The binder covers a largely hydrophobic face of a STAS domain-containing protein from Propionispora, made up of a helix, a neighbouring strand and nearby loops. The binder is a nanobody, and both chains are numbered sequentially, without an antibody numbering scheme.

Target sequence: MSIWSKLDFRQVTITVSGEMFAEHVDMLKHNLLDRLQYGYHRVLLDMNSVREFPVSLIAVLAELRQRFAKHGGELVIDYQNGMIREWDS

Starting nanobody: QVQLVESGGGLVQAGASLRLSCAASGSISSSDIVAAGWYRQAPGKQRELVAAIWWSSTKTNYADSVKGRFTISRDRAKNMVYLQMNSLKPEDTAVYYCNFFYDEGGLLDDSWGQGTQVTVSS

Co-folded model of the target and the binder:
Amino acid sequence: MSIWSKLDFRQVTITVSGEMFAEHVDMLKHNLLDRLQYGYHRVLLDMNSVREFPVSLIAVLAELRQRFAKHGGELVIDYQNGMIREWDS
Amino acid sequence: QVQLVESGGGLVQAGASLRLSCAASGSISSSDIVAAGWYRQAPGKQRELVAAIWWSSTKTNYADSVKGRFTISRDRAKNMVYLQMNSLKPEDTAVYYCNFFYDEGGLLDDSWGQGTQVTVSS
Repeated sequence: MSIWSKLDFRQVTITVSGEMFAEHVDMLKHNLLDRLQYGYHRVLLDMNSVREFPVSLIAVLAELRQRFAKHGGELVIDYQNGMIREWDS
Repeated sequence: QVQLVESGGGLVQAGASLRLSCAASGSISSSDIVAAGWYRQAPGKQRELVAAIWWSSTKTNYADSVKGRFTISRDRAKNMVYLQMNSLKPEDTAVYYCNFFYDEGGLLDDSWGQGTQVTVSS
């Protein structure tokens, strides 16, 4: 059970859907780093509607989650309606 | 709740090989694991990807600097990921970390190991 308290007001939800390609991974990375820089310490990345994404996203998510943690925050990745899927080859 | 145990680091001469191992344990099932990877951090540098692997397939991703020399693999039955490092160079000197991504109650969560030092001397 996750409950966001009023004392943690700098939260934002970012929703991604469809198929992600390499250029989209870099754009997402920069967007999330900008949010962290502007003081959004808790970000929910909603990936429930993502059908496919490149394996390179895994490394970016690992890096981003570490960066958020280093700033005392958290990047929460929600995918409960679908599994993270590798690219079709 | 997920603990990662790394092993296999050490001091070797240039041209040598090492094999890193990382075991995931705790509240985790192999069916929950999505991906695993190896990352490294040299002094004064940011942590960088070395290799990543999808848990359910053989698809991999490698940093350009290690292609042809390093091989990532996994053992799904043992919840282990490996990095075979051949033809080691002084530039490969770093602390190496493993990372696992896994399903945690509908969320994609990850854990890092504590790191293992690899030092390559000429």

All structures and outcomes here are computed predictions, and none has been checked by experiment. Each variant is built on, and compared with, the working design, the best one so far. Positions always belong to the binder, while residues written like R65 belong to the target.

## Variant 1

CDR3 position 101 packs against I58, L61, A62 and R65, and 109 forms a salt bridge with R65. What follows from F to S at position 101 and D to G at position 109?

Result: The modelled interface deteriorates sharply, leaving no reliable pose. Losing a large ring against the helix is a plausible cause, though the charge goes too.

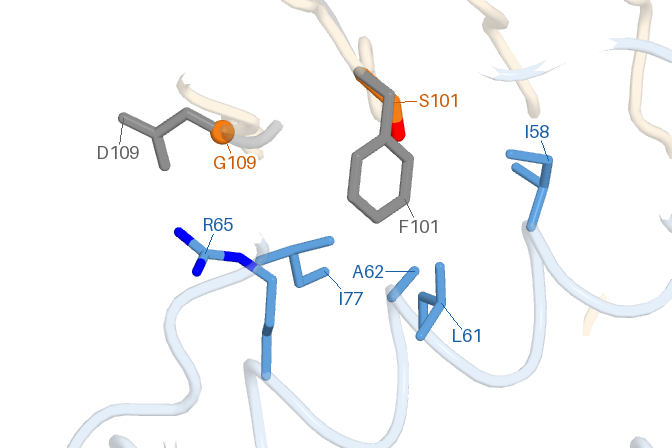
F to S at 101 and D to G at 109, overlaid on the earlier pose near I58, L61, A62 and R65, with old side chains gray, new ones orange and the target blue. In every panel, a dashed line is a polar contact in that particular model; some don't hold up in repeat predictions, and the text doesn't count them.

## Variant 2

CDR2 position 54 touches F53, V55, I58 and E86, 108 hydrogen-bonds backbone to backbone with I77, and 109 and 110 both pair with R65. What about W to Y at position 54, L to P at 108, and D to G at both 109 and 110?

Result: The modelled interface deteriorates greatly, and the binder's placement becomes uncertain. Proline cannot donate a backbone hydrogen bond and both salt bridges are removed, so several causes are possible.

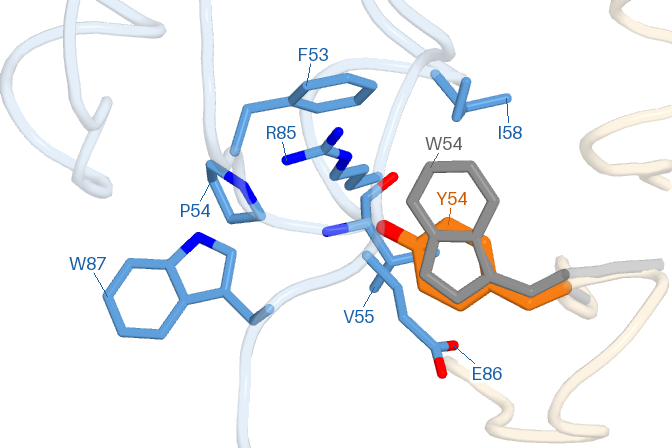
W to Y at 54, overlaid on the earlier pose near F53, V55 and I58.

## Variant 3

With the same starting contacts, how do W to F at position 54 and D to L at position 109 fare?

Result: The modelled interface improves, and both substitutions are kept. Phenylalanine packs against F53, P54, V55, I58, W87 and D88, while leucine only grazes R65. The smaller ring may fit this mostly nonpolar patch better, and the salt bridge from 109 appears dispensable.

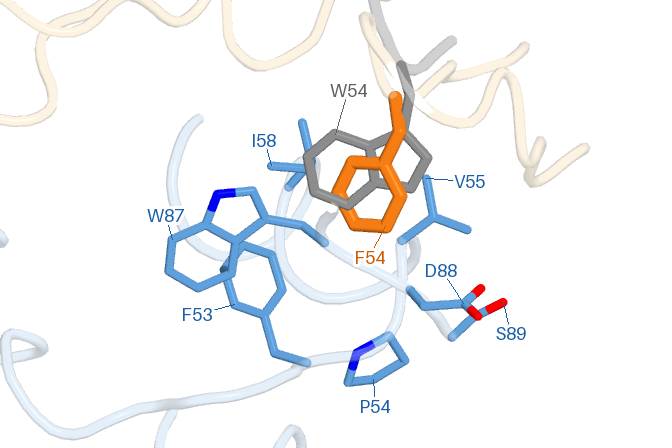
W to F at 54, beside F53, P54, V55, I58 and W87.

## Variant 4

Position 54 sits in that patch, 57 hydrogen-bonds to E86, and 99 and 109 brush A62 and R65, respectively. What happens with F to L at position 54, S to Y at 57, N to D at 99 and L to F at 109?

Result: A large deterioration of the modelled interface follows. Leucine at 54 packs only against V55, and 57 loses its hydrogen bonds. Either loss could contribute.

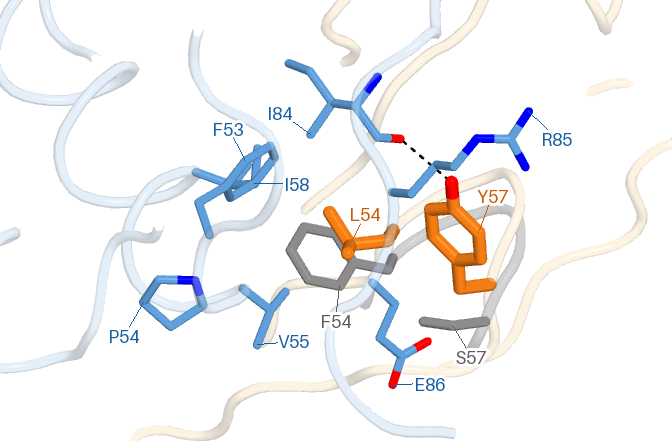
F to L at 54 and S to Y at 57, near F53, V55, I58 and E86.

## Variant 5

In CDR3, position 99 lightly touches A62, and 105 lightly touches Q80. What do N to F at position 99 and G to A at position 105 do?

Result: The modelled interface deteriorates markedly. The new ring packs against A62, while alanine has no lasting contact. The contacts do not explain the size of the loss.

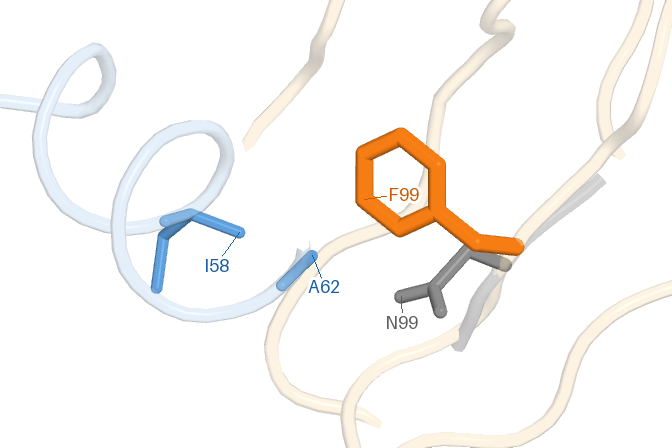
N to F at 99, beside I58 and A62.

## Variant 6

CDR1 position 34 rests on W87, and CDR3 position 107 on V76 and D78. What comes of V to L at position 34 and L to Y at position 107?

Result: No dependable pose emerges, and the modelled interface deteriorates severely. Both side chains grow, so crowding is possible, but this pair alone cannot show where.

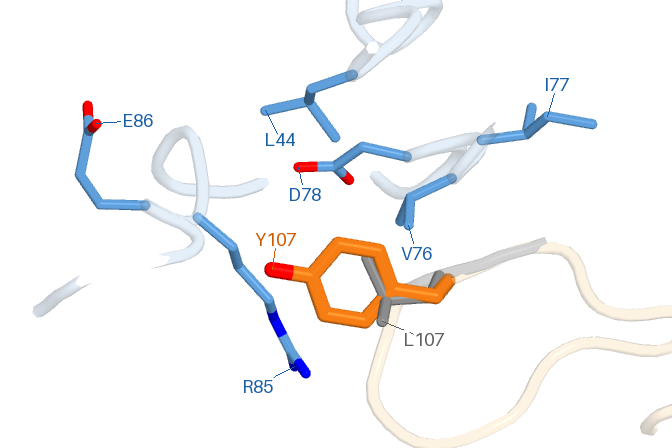
L to Y at 107, near V76, I77 and D78.

## Variant 7

Phenylalanines at 54 and 101 cover the F53 patch and the helix face, respectively. What is the effect of F to Y at position 54 and F to R at position 101?

Result: The modelled interface deteriorates steeply, with no convincing pose. Both substitutions bring polar groups to hydrophobic surfaces, and arginine may also be repelled by R65.

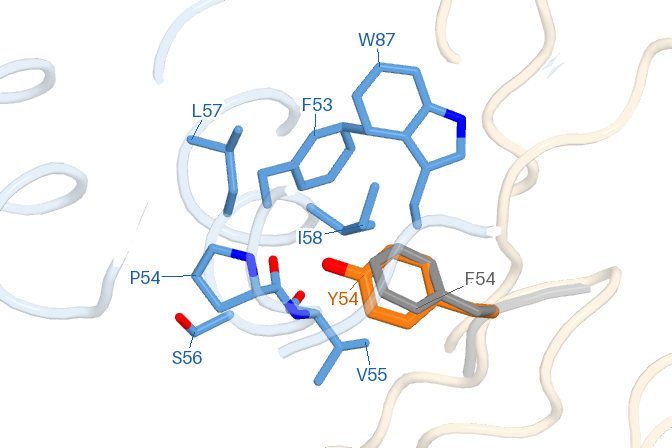
F to Y at 54, overlaid on the earlier pose near F53, P54, V55 and W87.

## Variant 8

Position 103 packs against Y79, and 106 shares a backbone hydrogen bond with it. How do D to T at position 103 and G to H at position 106 perform?

Result: The pair improves the modelled interface and is carried forward. Histidine keeps the backbone bond, hydrogen-bonds to D78 and packs against Q80, while threonine only skims Y79. The added contacts may help, as may removing a negative charge near D78.

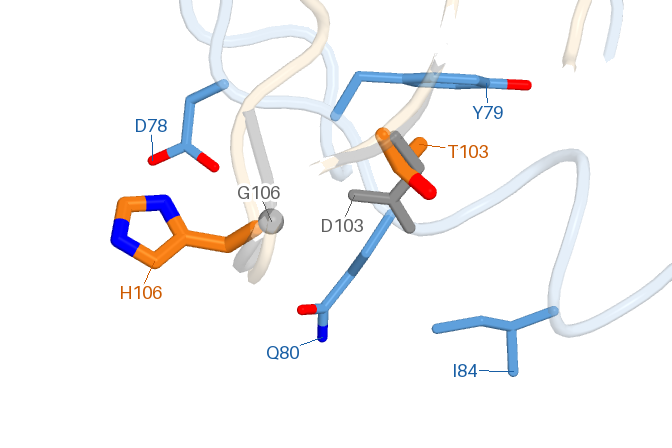
G to H at 106 and D to T at 103, beside D78, Y79 and Q80.

## Variant 9

Position 56 grazes E86, and 106 contacts D78, Y79 and Q80. What about S to G at position 56 and H to G at position 106?

Result: The modelled interface is essentially unchanged, so the working design stays. Glycine at 106 makes backbone bonds with Y79 and Q80, suggesting that the histidine side chain is optional.

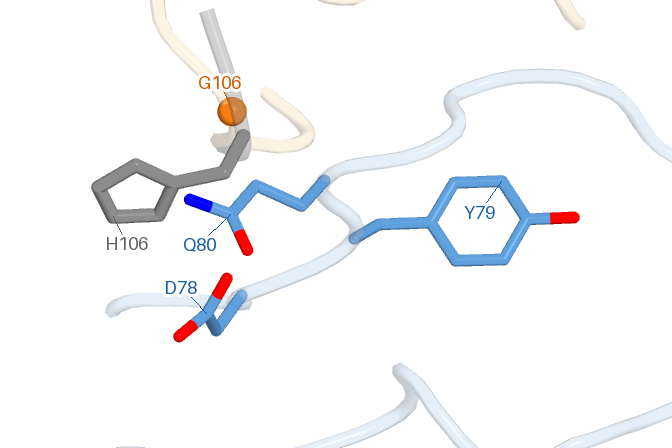
H to G at 106, beside D78, Y79 and Q80.

## Variant 10

Position 53 brushes V55, 103 brushes Y79, 104 has no stable contact, and 107 now lies loosely along V76 to Y79. What follows from I to M at position 53, T to L at 103, E to R at 104 and L to Y at 107?

Result: The modelled interface improves, and all four join the working design. Only 107 gains contacts, with tyrosine packing against V76 and D78. Its ring may cover the strand better, though the credit cannot be divided. This also casts suspicion on position 34 in variant 6.

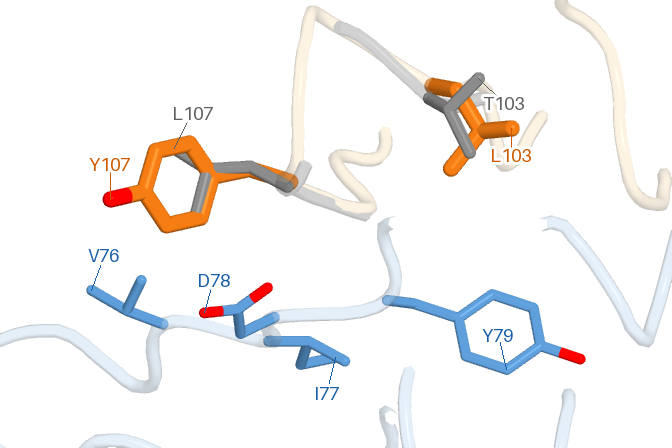
L to Y at 107 and T to L at 103, along V76 to Y79.

## Variant 11

Position 54 covers the F53 patch, 107 packs against V76 and D78, and 60 and 109 graze V55 and R65, respectively. How do F to Y at position 54, T to S at 60, Y to N at 107 and L to Y at 109 fare?

Result: The modelled interface deteriorates substantially. Tyrosine at 54 hydrogen-bonds to the F53 backbone but stops packing against F53 and P54, and asparagine only skims the strand. Reduced packing at both sites is a likely cause.

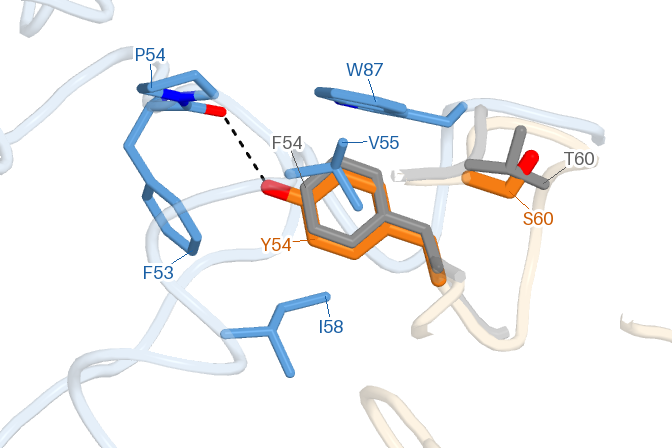
F to Y at 54 and T to S at 60, near F53, P54, V55 and W87.

## Variant 12

With the same rings on the F53 patch and the strand, what do F to Y at position 54 and Y to F at position 107 do?

Result: The modelled interface deteriorates. Position 107 retains its contacts, while 54 gains the bond to the F53 backbone but loses P54 and W87. That points tentatively to the hydroxyl at 54 displacing the ring.

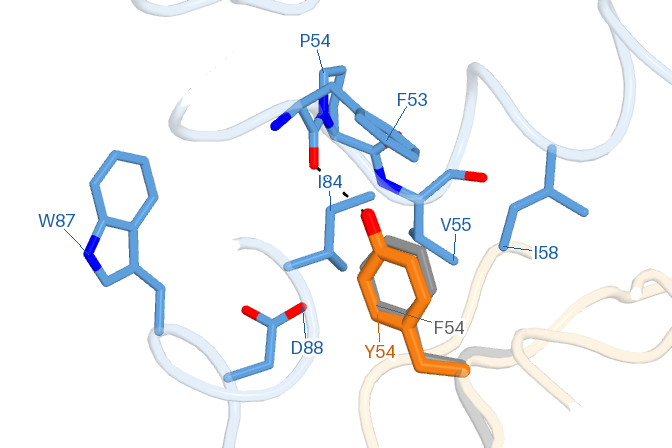
F to Y at 54, near F53, P54, V55, I58 and W87.

## Variant 13

Positions 54 and 101 cover their hydrophobic sites, 103 brushes Y79, and 106 contacts Y79 and Q80. What happens with F to S at position 54, F to W at 101, L to T at 103 and H to G at 106?

Result: The modelled interface deteriorates heavily. Tryptophan keeps the helix contacts and adds I77, but serine merely grazes V55. The vacated patch at 54 is the likeliest explanation.

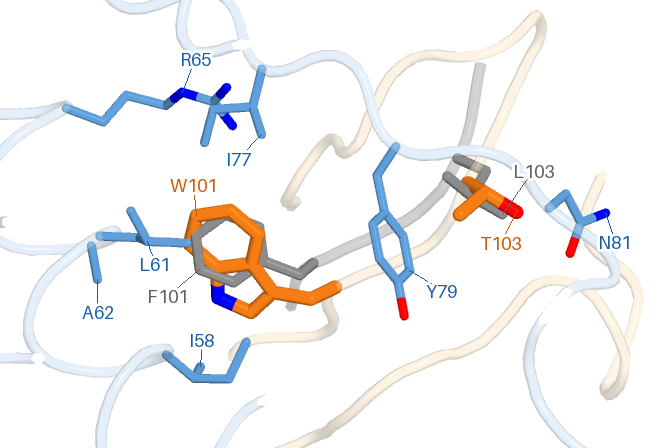
F to W at 101 and L to T at 103, near I58, L61, R65, I77 and Y79.

## Variant 14

In CDR2, position 52 lightly touches V55 and I58, and 56 lightly touches D88. What comes of A to V at position 52 and S to I at position 56?

Result: The modelled interface holds about level, and neither is kept. Valine packs against V55 and I58, while isoleucine makes no lasting contact. Position 61 loses its contact with S56, which may offset the gain.

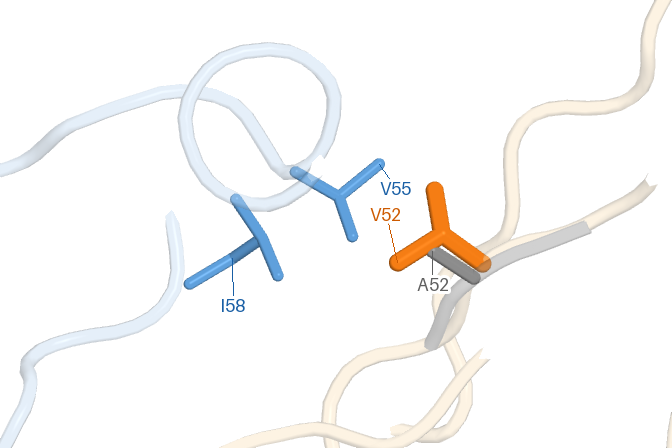
A to V at 52, beside V55 and I58.

## Variant 15

Positions 56 and 57 both graze D88. What about S to R at position 56 and S to V at position 57?

Result: Little changes in the modelled interface, and the working design stands. Arginine forms a salt bridge with D88 and packs against I84, while valine has no stable contact. A charge pair at this edge may be too exposed to add much.

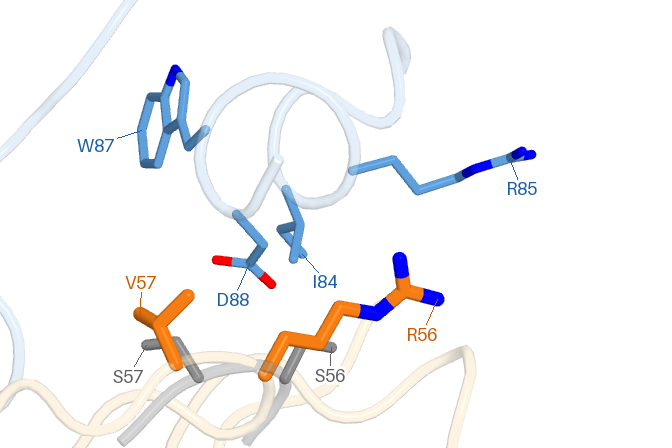
S to R at 56 and S to V at 57, near I84 and D88.

## Variant 16

Position 52 brushes V55 and I58, and 108 both packs against I77 and bonds to its backbone. How do A to T at position 52 and L to P at position 108 perform?

Result: The modelled interface deteriorates drastically, without a trustworthy pose. Since the similarly sized valine is tolerated at 52, proline disrupting the strand pairing is the stronger suspect.

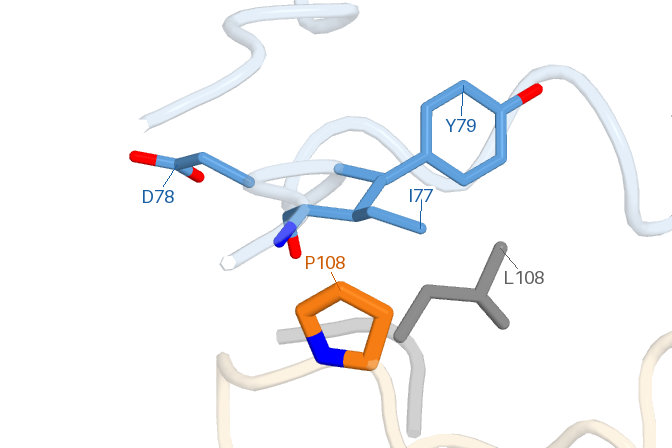
L to P at 108, overlaid on the earlier pose near I77, D78 and Y79.

## Variant 17

Position 107 packs against V76 and D78, and 110 forms a salt bridge with R65. What follows from Y to I at position 107 and D to E at position 110?

Result: There is a large deterioration in the modelled interface. Isoleucine loses V76, and although glutamate keeps the salt bridge, position 101 no longer packs against R65. Both reduced strand coverage and the longer acid may contribute.

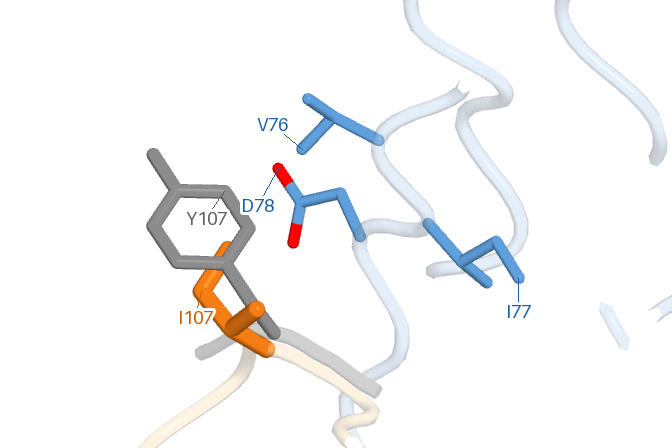
Y to I at 107, beside V76, I77 and D78.

## Variant 18

Position 103 skims Y79, and 108 holds I77 through backbone and side chain. What do L to V at position 103 and L to S at position 108 do?

Result: The modelled interface deteriorates sharply, and the pose is uncertain. Serine can still make backbone bonds, so the leucine side chain at 108 probably matters too, although valine may share the blame.

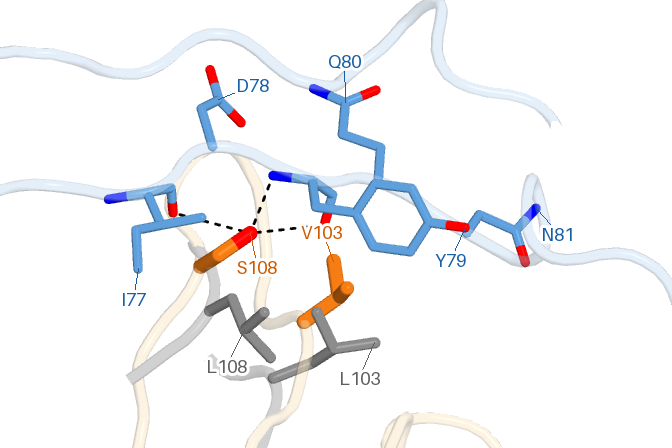
L to S at 108 and L to V at 103, near I77, D78 and Y79.

## Variant 19

Position 59 grazes V55, and 103 grazes Y79. What happens with K to R at position 59 and L to W at position 103?

Result: The modelled interface deteriorates greatly. Arginine brushes E52, F53, V55, W87 and D88, and tryptophan packs against Y79. These contacts offer no clear explanation.

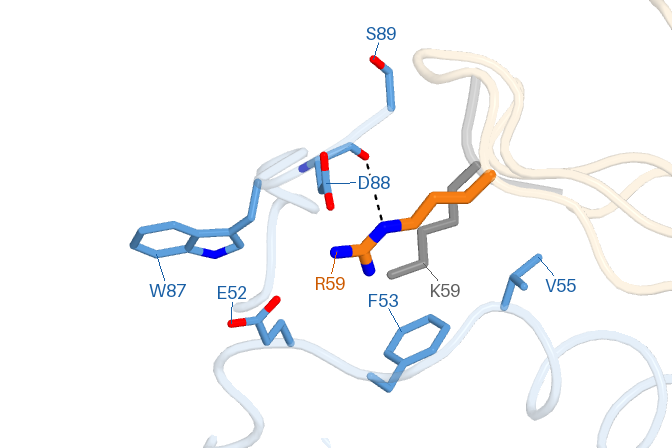
K to R at 59, near E52, F53, V55, W87 and D88.

## What the target favors

The best design is variant 10, which accumulates the substitutions of variants 3, 8 and 10. Its modelled interface is confidently predicted and greatly improved over the start.

Final nanobody: QVQLVESGGGLVQAGASLRLSCAASGSISSSDIVAAGWYRQAPGKQRELVAAMFWSSTKTNYADSVKGRFTISRDRAKNMVYLQMNSLKPEDTAVYYCNFFYLRGHYLLDSWGQGTQVTVSS

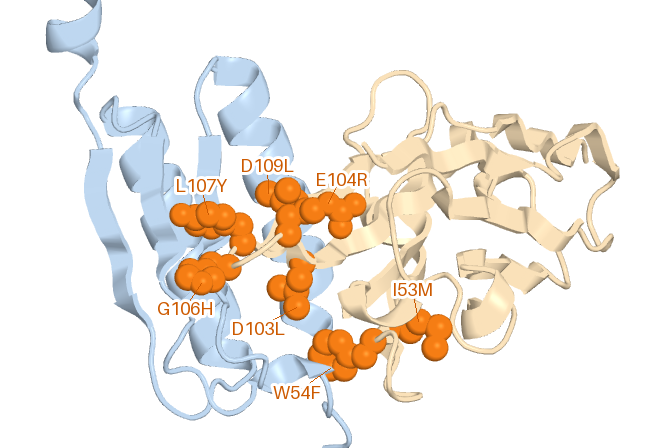
The final complex, with the target pale blue, the binder pale orange and side chains that differ from the start as orange spheres.

The predictions favor phenylalanine at position 54, against F53, P54, V55, I58 and W87, and another at 101, against I58, L61, A62 and R65. Along the strand, they favor an aromatic ring at 107 over V76 and D78, leucine at 108 against I77, and backbone hydrogen bonds from 106 to Y79 and 108 to I77. Aspartate at 110 supplies the salt bridge to R65, while 109 can do without a charge. Binder positions 34, 35, 39, 49, 61 and 112 add supporting packing.

The predictions argue against tyrosine or smaller side chains at 54, polar residues at 101, and proline or serine at 108. Extra contacts at 52, 56 and 99 bring no predicted gain. Because every variant combines substitutions, these single-position preferences remain inferences.